# Side-chain changes in a nanobody modeled against a Paenibacillus protein

A tryptophan, the only one in the target, lies on a strand at the site examined here, which also takes in helices and a serine-rich loop. The target is a nucleoside 2-deoxyribosyltransferase-like protein from Paenibacillus, possibly a single domain of it, and the binder is a 121-residue nanobody. All structures are computed, so every effect on binding is a prediction rather than a measurement.

Target sequence: MLSVIVLGFRMEDVVNIPEIAWAFPDTSASSSLSGREYALIVDKMVDQADVVLVNLQRTGFSCTEVVVMHQAFKQHKFILGVGVQASEPLIDSFVSKQVVELSSAIQHMQKHYMLISQS

Starting nanobody: QVQLQESGGGLVQPGGSLRLSCAASGRIFYNYLMSWFRQAPGKEREFVAVALRGFPVEFYADSVQGRFTVSRDDAKNTVYLQMNSLKPEDTAVYYCAIDVYESYSSGEEYWGQGTQVTVSS

This is the structural model for those sequences.
């Protein structure tokens, strides 16, 4: 099971792949949890993640997204970017690999990282 | 639409154990947070534990760490709270909540009606 954090894509954009567990921390900002409780959960999401998948084909990143990418970068997590981020050099600096489109990113994860999750 | 039903509450002596269940019914796609909260009389509702569906994360309030365990059966859309080493201060109505994120920005939250847990000699 590959654990993937998704930034900047919707749940509908990623297909159900039985070998991938998806988490969407920016879209799961909860009204039932305090901001502090949610922040601690996000920390644990990054700790458990194998890959961070990020949509670079946009002009804005939330504080949550930047924190997730920075934490993942510091922990040497693989950060897979889709597209080219031209407007924010720090974000581009966190990215481990860039691909042109989401289907290429999914193919990359299936091809190169799924063996990490399977025993 | 999602409906939540808690069960498993009751009266137990200090040091005892209870297992709560929260079954979700309705259509639930993708990842969501399933949380337990509790509210004692005259106090504000407080966080107890949370699990993500389909992602390996569990998190606990400090007051229950090491005594309570959250687990899930994703096929049944059910979350469990195993409560061990119960103390009188654990007495409360326990609520299950789900935060559903099938749509990116709008997030939906659902609450159960609660189950009473009473820890008394």
């Amino acid at each position: 099971m590959l654990s993937v954090i998704v930034l900047g894509f919707r749940m509908e954009d990623v297909v159900n792949i039985p070998e991938i567990a998806w988490a969407f921390p920016d879209t799961s900002a909860s009204s039932s949890l305090s901001g502090r409780e949610y922040a601690l959960i996000v920390d644990k999401m990054v700790d458990q993640a194998d890959v961070v998948l990020v949509n670079l084909q946009r002009t804005g990143f939330s504080c949550t997204e930047v924190v997730v990418m920075h934490q993942a970068f510091k922990q040497h997590k693989f950060i897979l970017g889709v597209g080219v981020q031209a407007s924010e050099p720090l974000i581009d600096s966190f990215v481990s690999k860039q691909v042109v489109e989401l289907s290429s990113a999914i193919q990359h994860m299936q091809k190169h990282y799924m063996l990490i999750s399977q025993s | 639409q999602v409906q939540l039903q808690e069960s498993g509450g009751g009266l137990v002596q200090p040091g005892g154990s209870l297992r709560l269940s929260c079954a979700a019914s309705g259509r639930i796609f993708y990842n969501y947070l399933m949380s337990w909260f509790r509210q004692a009389p005259g106090k504000e509702r407080e966080f107890v534990a949370v699990a993500l569906r389909g992602f390996p994360v569990e998190f606990y309030a400090d007051s229950v760490q090491g005594r309570f365990t959250v687990s899930r059966d994703d096929a049944k859309n059910t979350v469990y709270l195993q409560m061990n080493s119960l103390k009188p201060e654990d007495t409360a109505v326990y609520y299950c909540a789900i935060d559903v994120y099938e749509s990116y920005s709008s997030g939906e939250e659902y609450w159960g009606q609660g189950t009473q847990v009473t820890v008394s000699s």

Numbering is sequential along each chain and follows no antibody scheme. Each variant changes binder residues in the incumbent, the best design so far, and is compared with it.

Variant 1. Y101->I replaces a CDR3 tyrosine that rests against target M11 and F24. In terms of predicted binding, this is a large improvement over the starting design, and it becomes the incumbent. The isoleucine only grazes target F24 and M45, while binder N31 gains a hydrogen bond to the F24 backbone. The smaller side chain may let neighboring CDR1 settle closer.

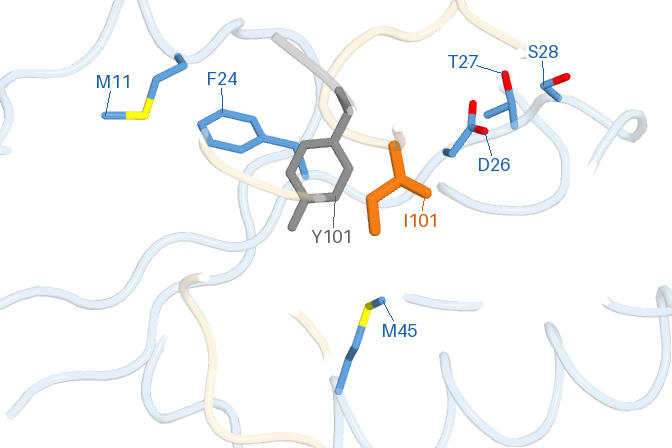
Y101->I near target M11, F24 and M45, with the old side chain gray, the new one orange and target residues blue. In every panel, a dashed line is a polar contact in that particular model; some don't hold up in repeat predictions, and the text doesn't count them.

Variant 2. Y30->W, F55->M, V100->L and S103->D are made together. In CDR1, Y30 contacts target M11 and W22 and hydrogen-bonds to the W22 backbone. In CDR2, F55 lies against target S3, A21, W22, A23, M45 and A49; the other two make no lasting contact. Due to these changes, the predicted interaction is severely undermined. No reliable pose emerges, and disturbing two well-seated aromatic rings is a plausible cause.

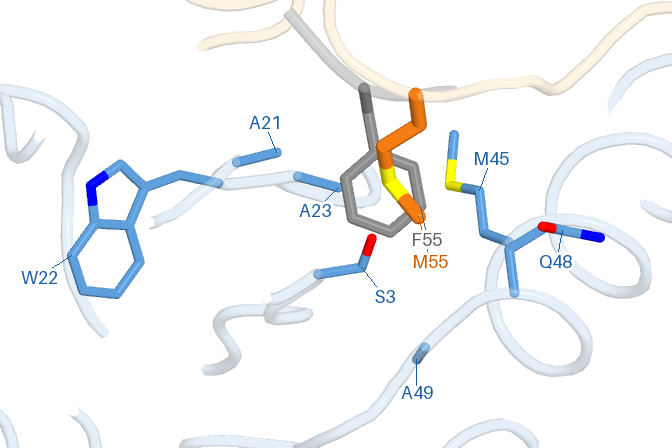
F55->M with target S3, A21, W22, A23, M45 and A49.

Variant 3. The changes are L33->S, G54->V, Y104->E and S106->P. Binder L33 contacts target Y38 and I41, and Y104 hydrogen-bonds to target G8 and T27. G54 and S106 make only marginal contacts. With this set, predicted affinity falls sharply. The complex cannot be modeled with confidence; lost hydrophobic contact or new backbone constraints from valine and proline could be responsible.

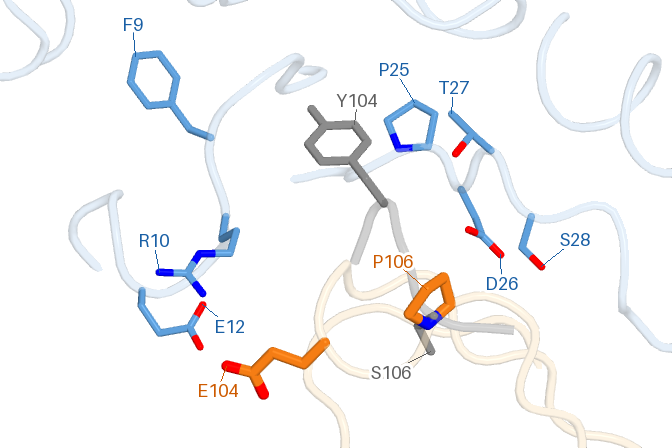
Y104->E and S106->P near target R10, T27 and S28, with the variant laid onto the earlier pose.

Variant 4. G54->D, D99->L, I101->V and Y104->W are combined. D99 hydrogen-bonds to target S32 and Y104 to target G8 and T27, while G54 and I101 touch lightly. For modeled binding, the combination is a step backward. L99 meets target S30 and L33, and W104 meets target F9 and R10. Binder Y30 and N31 lose hydrogen bonds to the backbone of target W22 and F24, which may outweigh the new contacts.

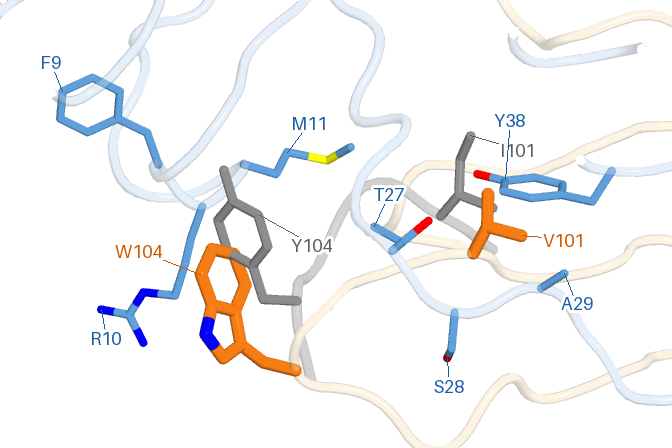
Y104->W and I101->V near target F9, R10, T27 and Y38, with the old binder laid onto the new pose.

Variant 5. The changes are L52->D, Y104->L, G107->S and E109->S. L52 lies against target M45, Y104 against target G8, G107 near target S28 and E109 against target S31. Due to this set, the computed interaction is weakened. The new serines hydrogen-bond to target A29 and S31, but CDR1 loses its bonds to the W22 and F24 backbone. D52 scarcely reaches target M45, probably a poor partner for a charge.

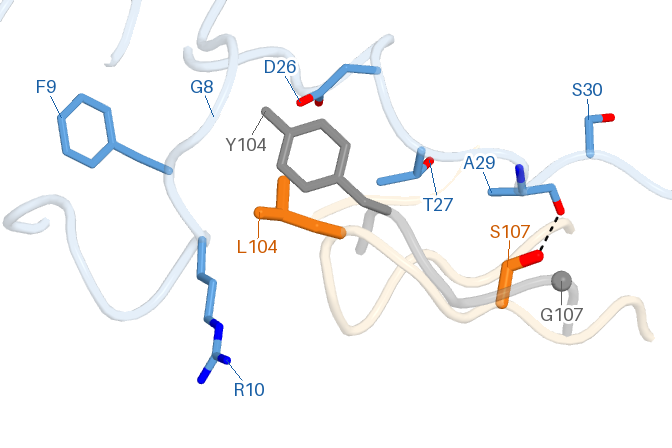
Y104->L and G107->S near target G8, T27, A29 and S30.

Variant 6. G107->Q adds a side chain to a CDR3 position that skims target S28. With this change, predicted affinity stays about where it was, and the incumbent is retained. The glutamine also only skims S28, suggesting that it has room but little to grip.

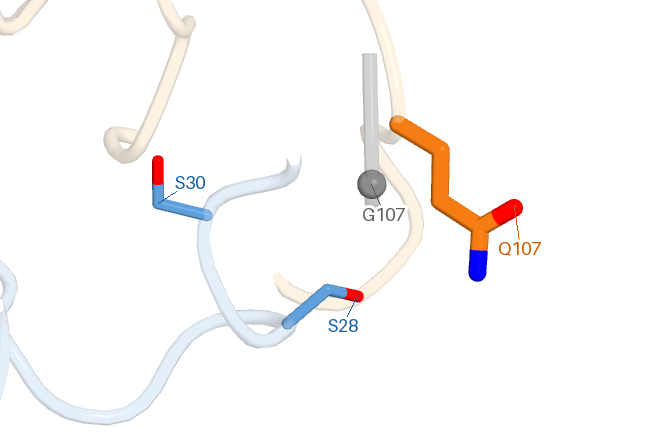
G107->Q beside target S28 and S30.

Variant 7. Y32->Q, F59->I, S103->P and E109->L are made together. Y32 and S103 have no lasting contact, F59 rests on target L40 and K44, and E109 hydrogen-bonds to the target S32 backbone. In terms of predicted binding, the set is an improvement and becomes the incumbent. Q32 hydrogen-bonds to target T27 and the F24 backbone, apparently taking over from binder N31, whose bonds disappear. I59 adds target I41, P103 brushes target E12, and L109 lies against target S32. No one change can be given the credit.

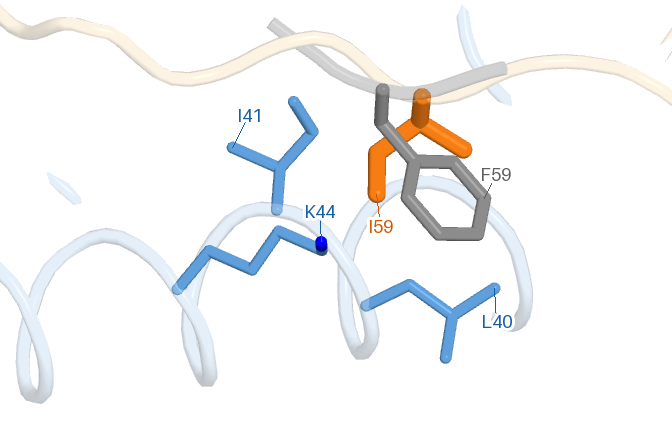
F59->I against target L40, I41 and K44.

Variant 8. V57->I lengthens a CDR2 side chain lying against the target helix at K44 and Q48. Due to this one added carbon, the predicted interaction is badly undermined. I57 also reaches target M45, but binder S35, V50 and F55 lose contacts with target S32, L33 and A49, respectively. The extra bulk may pry neighboring parts of the interface apart.

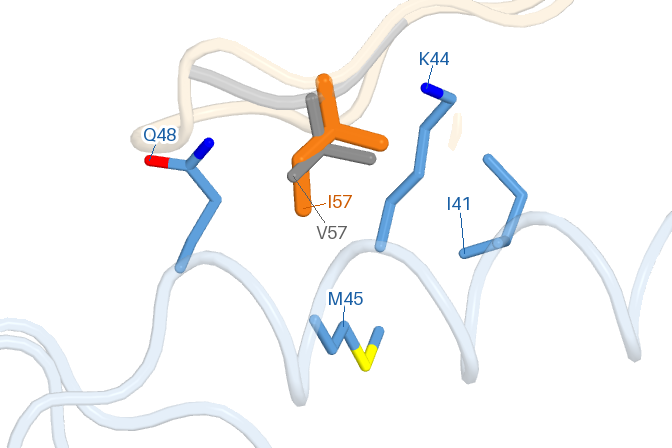
V57->I against target K44, M45 and Q48.

Variant 9. Y104->S removes a CDR3 ring that now contacts target E12, to which its backbone also hydrogen-bonds. With this change, expected affinity holds roughly steady, and the incumbent stays. The serine hardly reaches E12, and binder D99 loses a bond to the target S32 backbone. The ring appears dispensable in this design.

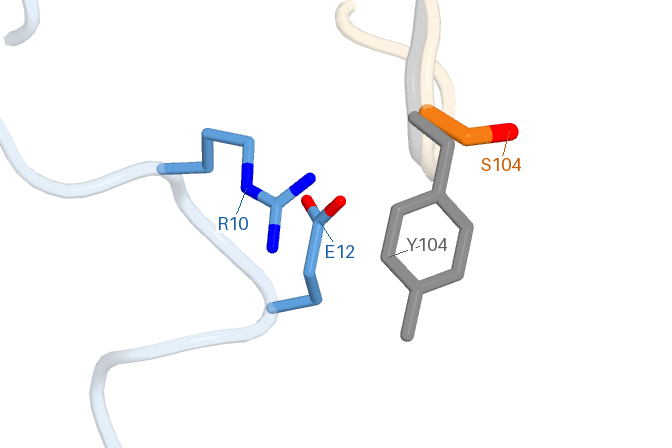
Y104->S near target R10 and E12.

Variant 10. D99->Q, Y104->S, G107->A and E108->T all fall in CDR3. D99 hydrogen-bonds to the target S32 backbone, Y104 contacts target E12, G107 grazes target S30, and E108 has no steady partner. For predicted binding, the set is a gain and becomes the incumbent. Q99 hydrogen-bonds to target T27 and S30, while A107 rests on T27 and bonds to S30 through its backbone. S104 and T108 touch only lightly. A firmer hold on this polar loop is the likely reason, although the contributions are not separated.

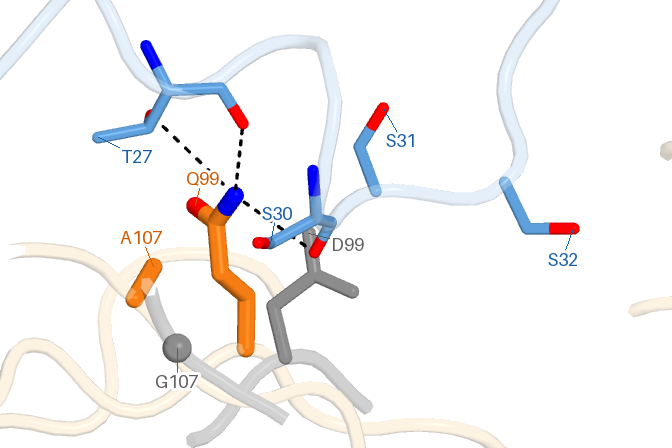
D99->Q and G107->A beside target T27, S30, S31 and S32.

Variant 11. The changes are L52->Q, F55->D, P56->A and L109->A. L52 contacts target M45, P56 target Q48, and L109 target S30 to S32. F55 spans target S3, I5, A21, A23, M45, Q48 and A49. Due to these changes, the modeled interaction is greatly weakened. The pose shifts, D55 and A56 hold no steady contact, and A109 keeps only faint ones. Replacing the ring with a charge at a largely nonpolar patch probably costs most.

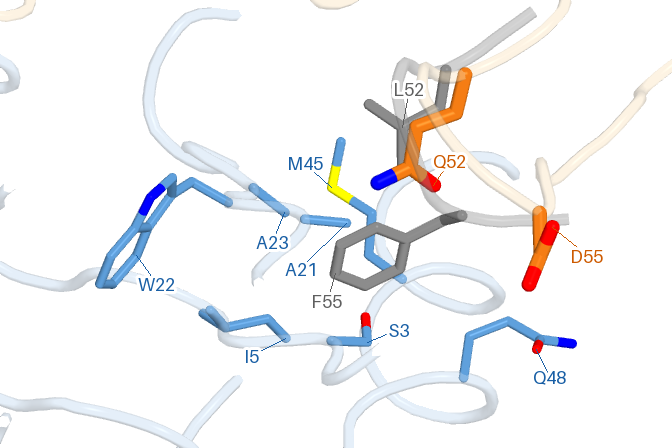
F55->D and L52->Q near target I5, A21, A23 and M45.

Variant 12. L109->V shortens the CDR3 side chain lying along target S30, S31 and S32. With this change, predicted affinity is essentially unaltered, and leucine is kept. Valine contacts only S31, so full coverage of these serines seems unnecessary.

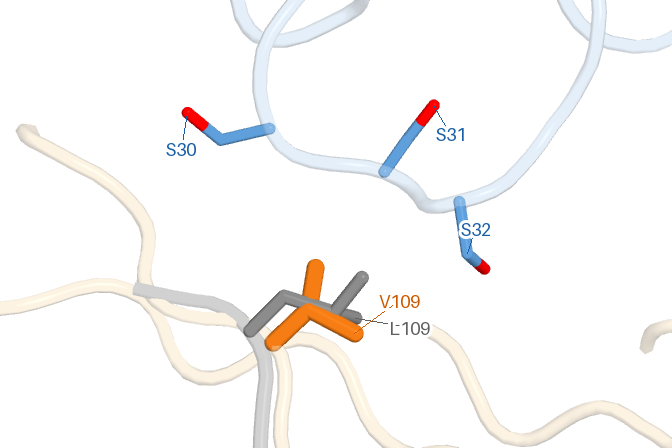
L109->V beside target S30, S31 and S32.

Variant 13. P56->G, V57->I, E102->T and A107->G are combined. P56 and V57 share target Q48, E102 brushes target M11, and A107 rests on target T27. In terms of computed binding, this is a step backward. G56 loses its contact, I57 again reaches target M45, and binder Q32 and Q99 each lose a bond to target T27. V57->I, unfavorable alone, may contribute, as may the flexibility of two new glycines.

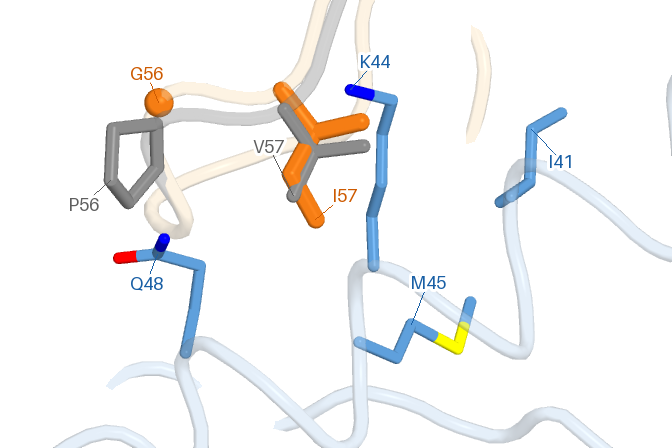
V57->I and P56->G near target K44, M45 and Q48.

Variant 14. Q32->F replaces the CDR1 glutamine that hydrogen-bonds to target T27 and the F24 backbone. Due to this change, the predicted interaction is undermined. The ring lies against target A23 and F24 but can form neither bond, suggesting that polar pairing matters more here than nonpolar surface.

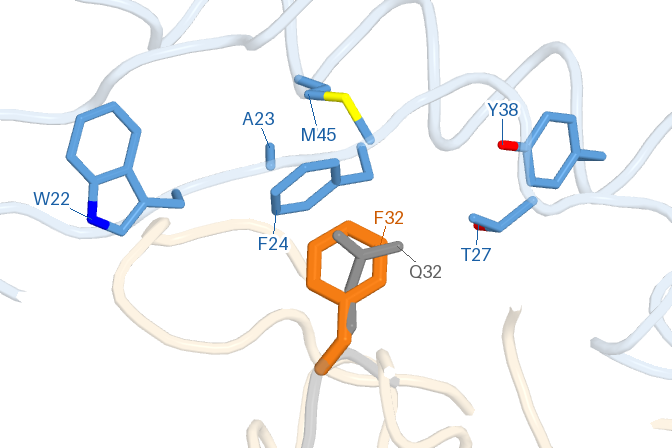
Q32->F near target A23, F24 and T27.

Variant 15. The changes are Y30->H, L33->Q, P103->D and L109->R. Y30 engages target M11 and W22, and binder L33 lightly touches target Y38 and I41. P103 makes backbone hydrogen bonds with target M11 and E12, and L109 follows the serine loop. With this set, predicted affinity drops steeply. No dependable pose remains to explain why, though an aspartate near target E12 could be repelled.

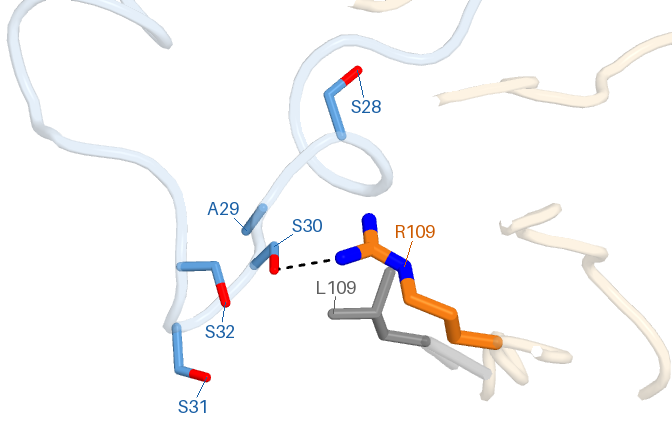
L109->R near target S30, S31 and S32.

Variant 16. G54->S, F55->L, P103->A and A107->R are made together. G54 skims target S3 and A21, F55 covers its strand-and-helix patch, P103 bonds to target M11 and E12, and A107 contacts target T27. For predicted binding, this is a large step backward. L55 retains only target S3 and A21, A103 lacks the backbone bonds, and binder Q32 and Q99 each lose a bond to T27. A salt bridge from R107 to target D26 apparently cannot compensate.

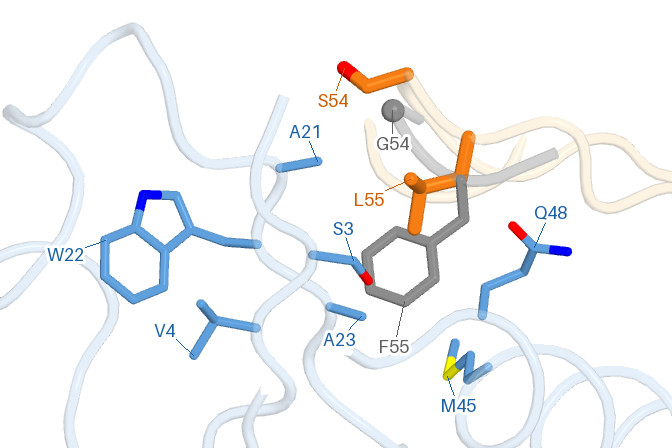
F55->L and G54->S near target S3, A21, A23 and M45.

The best design is variant 10, which carries the changes of variants 1, 7 and 10. It has a confidently modeled interface and is predicted to bind far better than the start.

Final nanobody: QVQLQESGGGLVQPGGSLRLSCAASGRIFYNQLMSWFRQAPGKEREFVAVALRGFPVEIYADSVQGRFTVSRDDAKNTVYLQMNSLKPEDTAVYYCAIQVIEPSSSATLYWGQGTQVTVSS

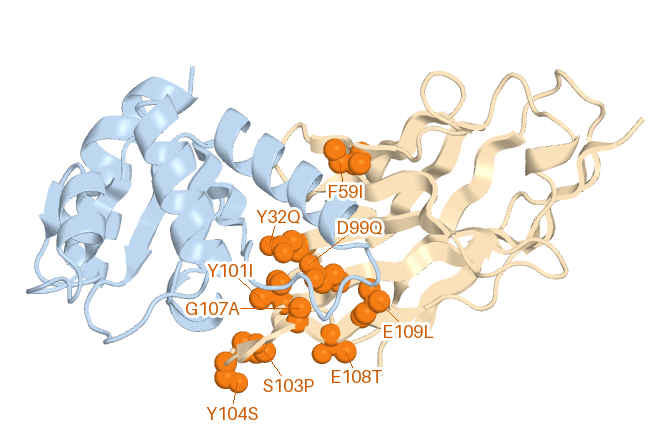
The final complex, with the target pale blue, the binder pale orange and side chains that differ from the start as orange spheres.

The predictions favor a nonpolar CDR2 face on the target's strands and helix. Binder F55 covers the patch around target I5, A21, A23 and M45, flanked by L52, P56, V57 and I59, while framework F37 and F47 cover target L33. Along the target's W22 to S32 stretch, they favor hydrogen-bonding residues: tyrosine at binder position 30 and glutamines at 32 and 99, with a small A107 alongside. Near target M11, they favor isoleucine over tyrosine at binder position 101, with P103 making backbone bonds nearby. Position 104 tolerates serine and position 109 valine.

The single changes to avoid are isoleucine at binder position 57 and phenylalanine at 32, both of which reach an additional target residue yet lower predicted affinity. Every variant replacing binder Y30, L33 or F55 fares far worse, though always in company with other changes, so the predictions support keeping these residues without showing what each contributes.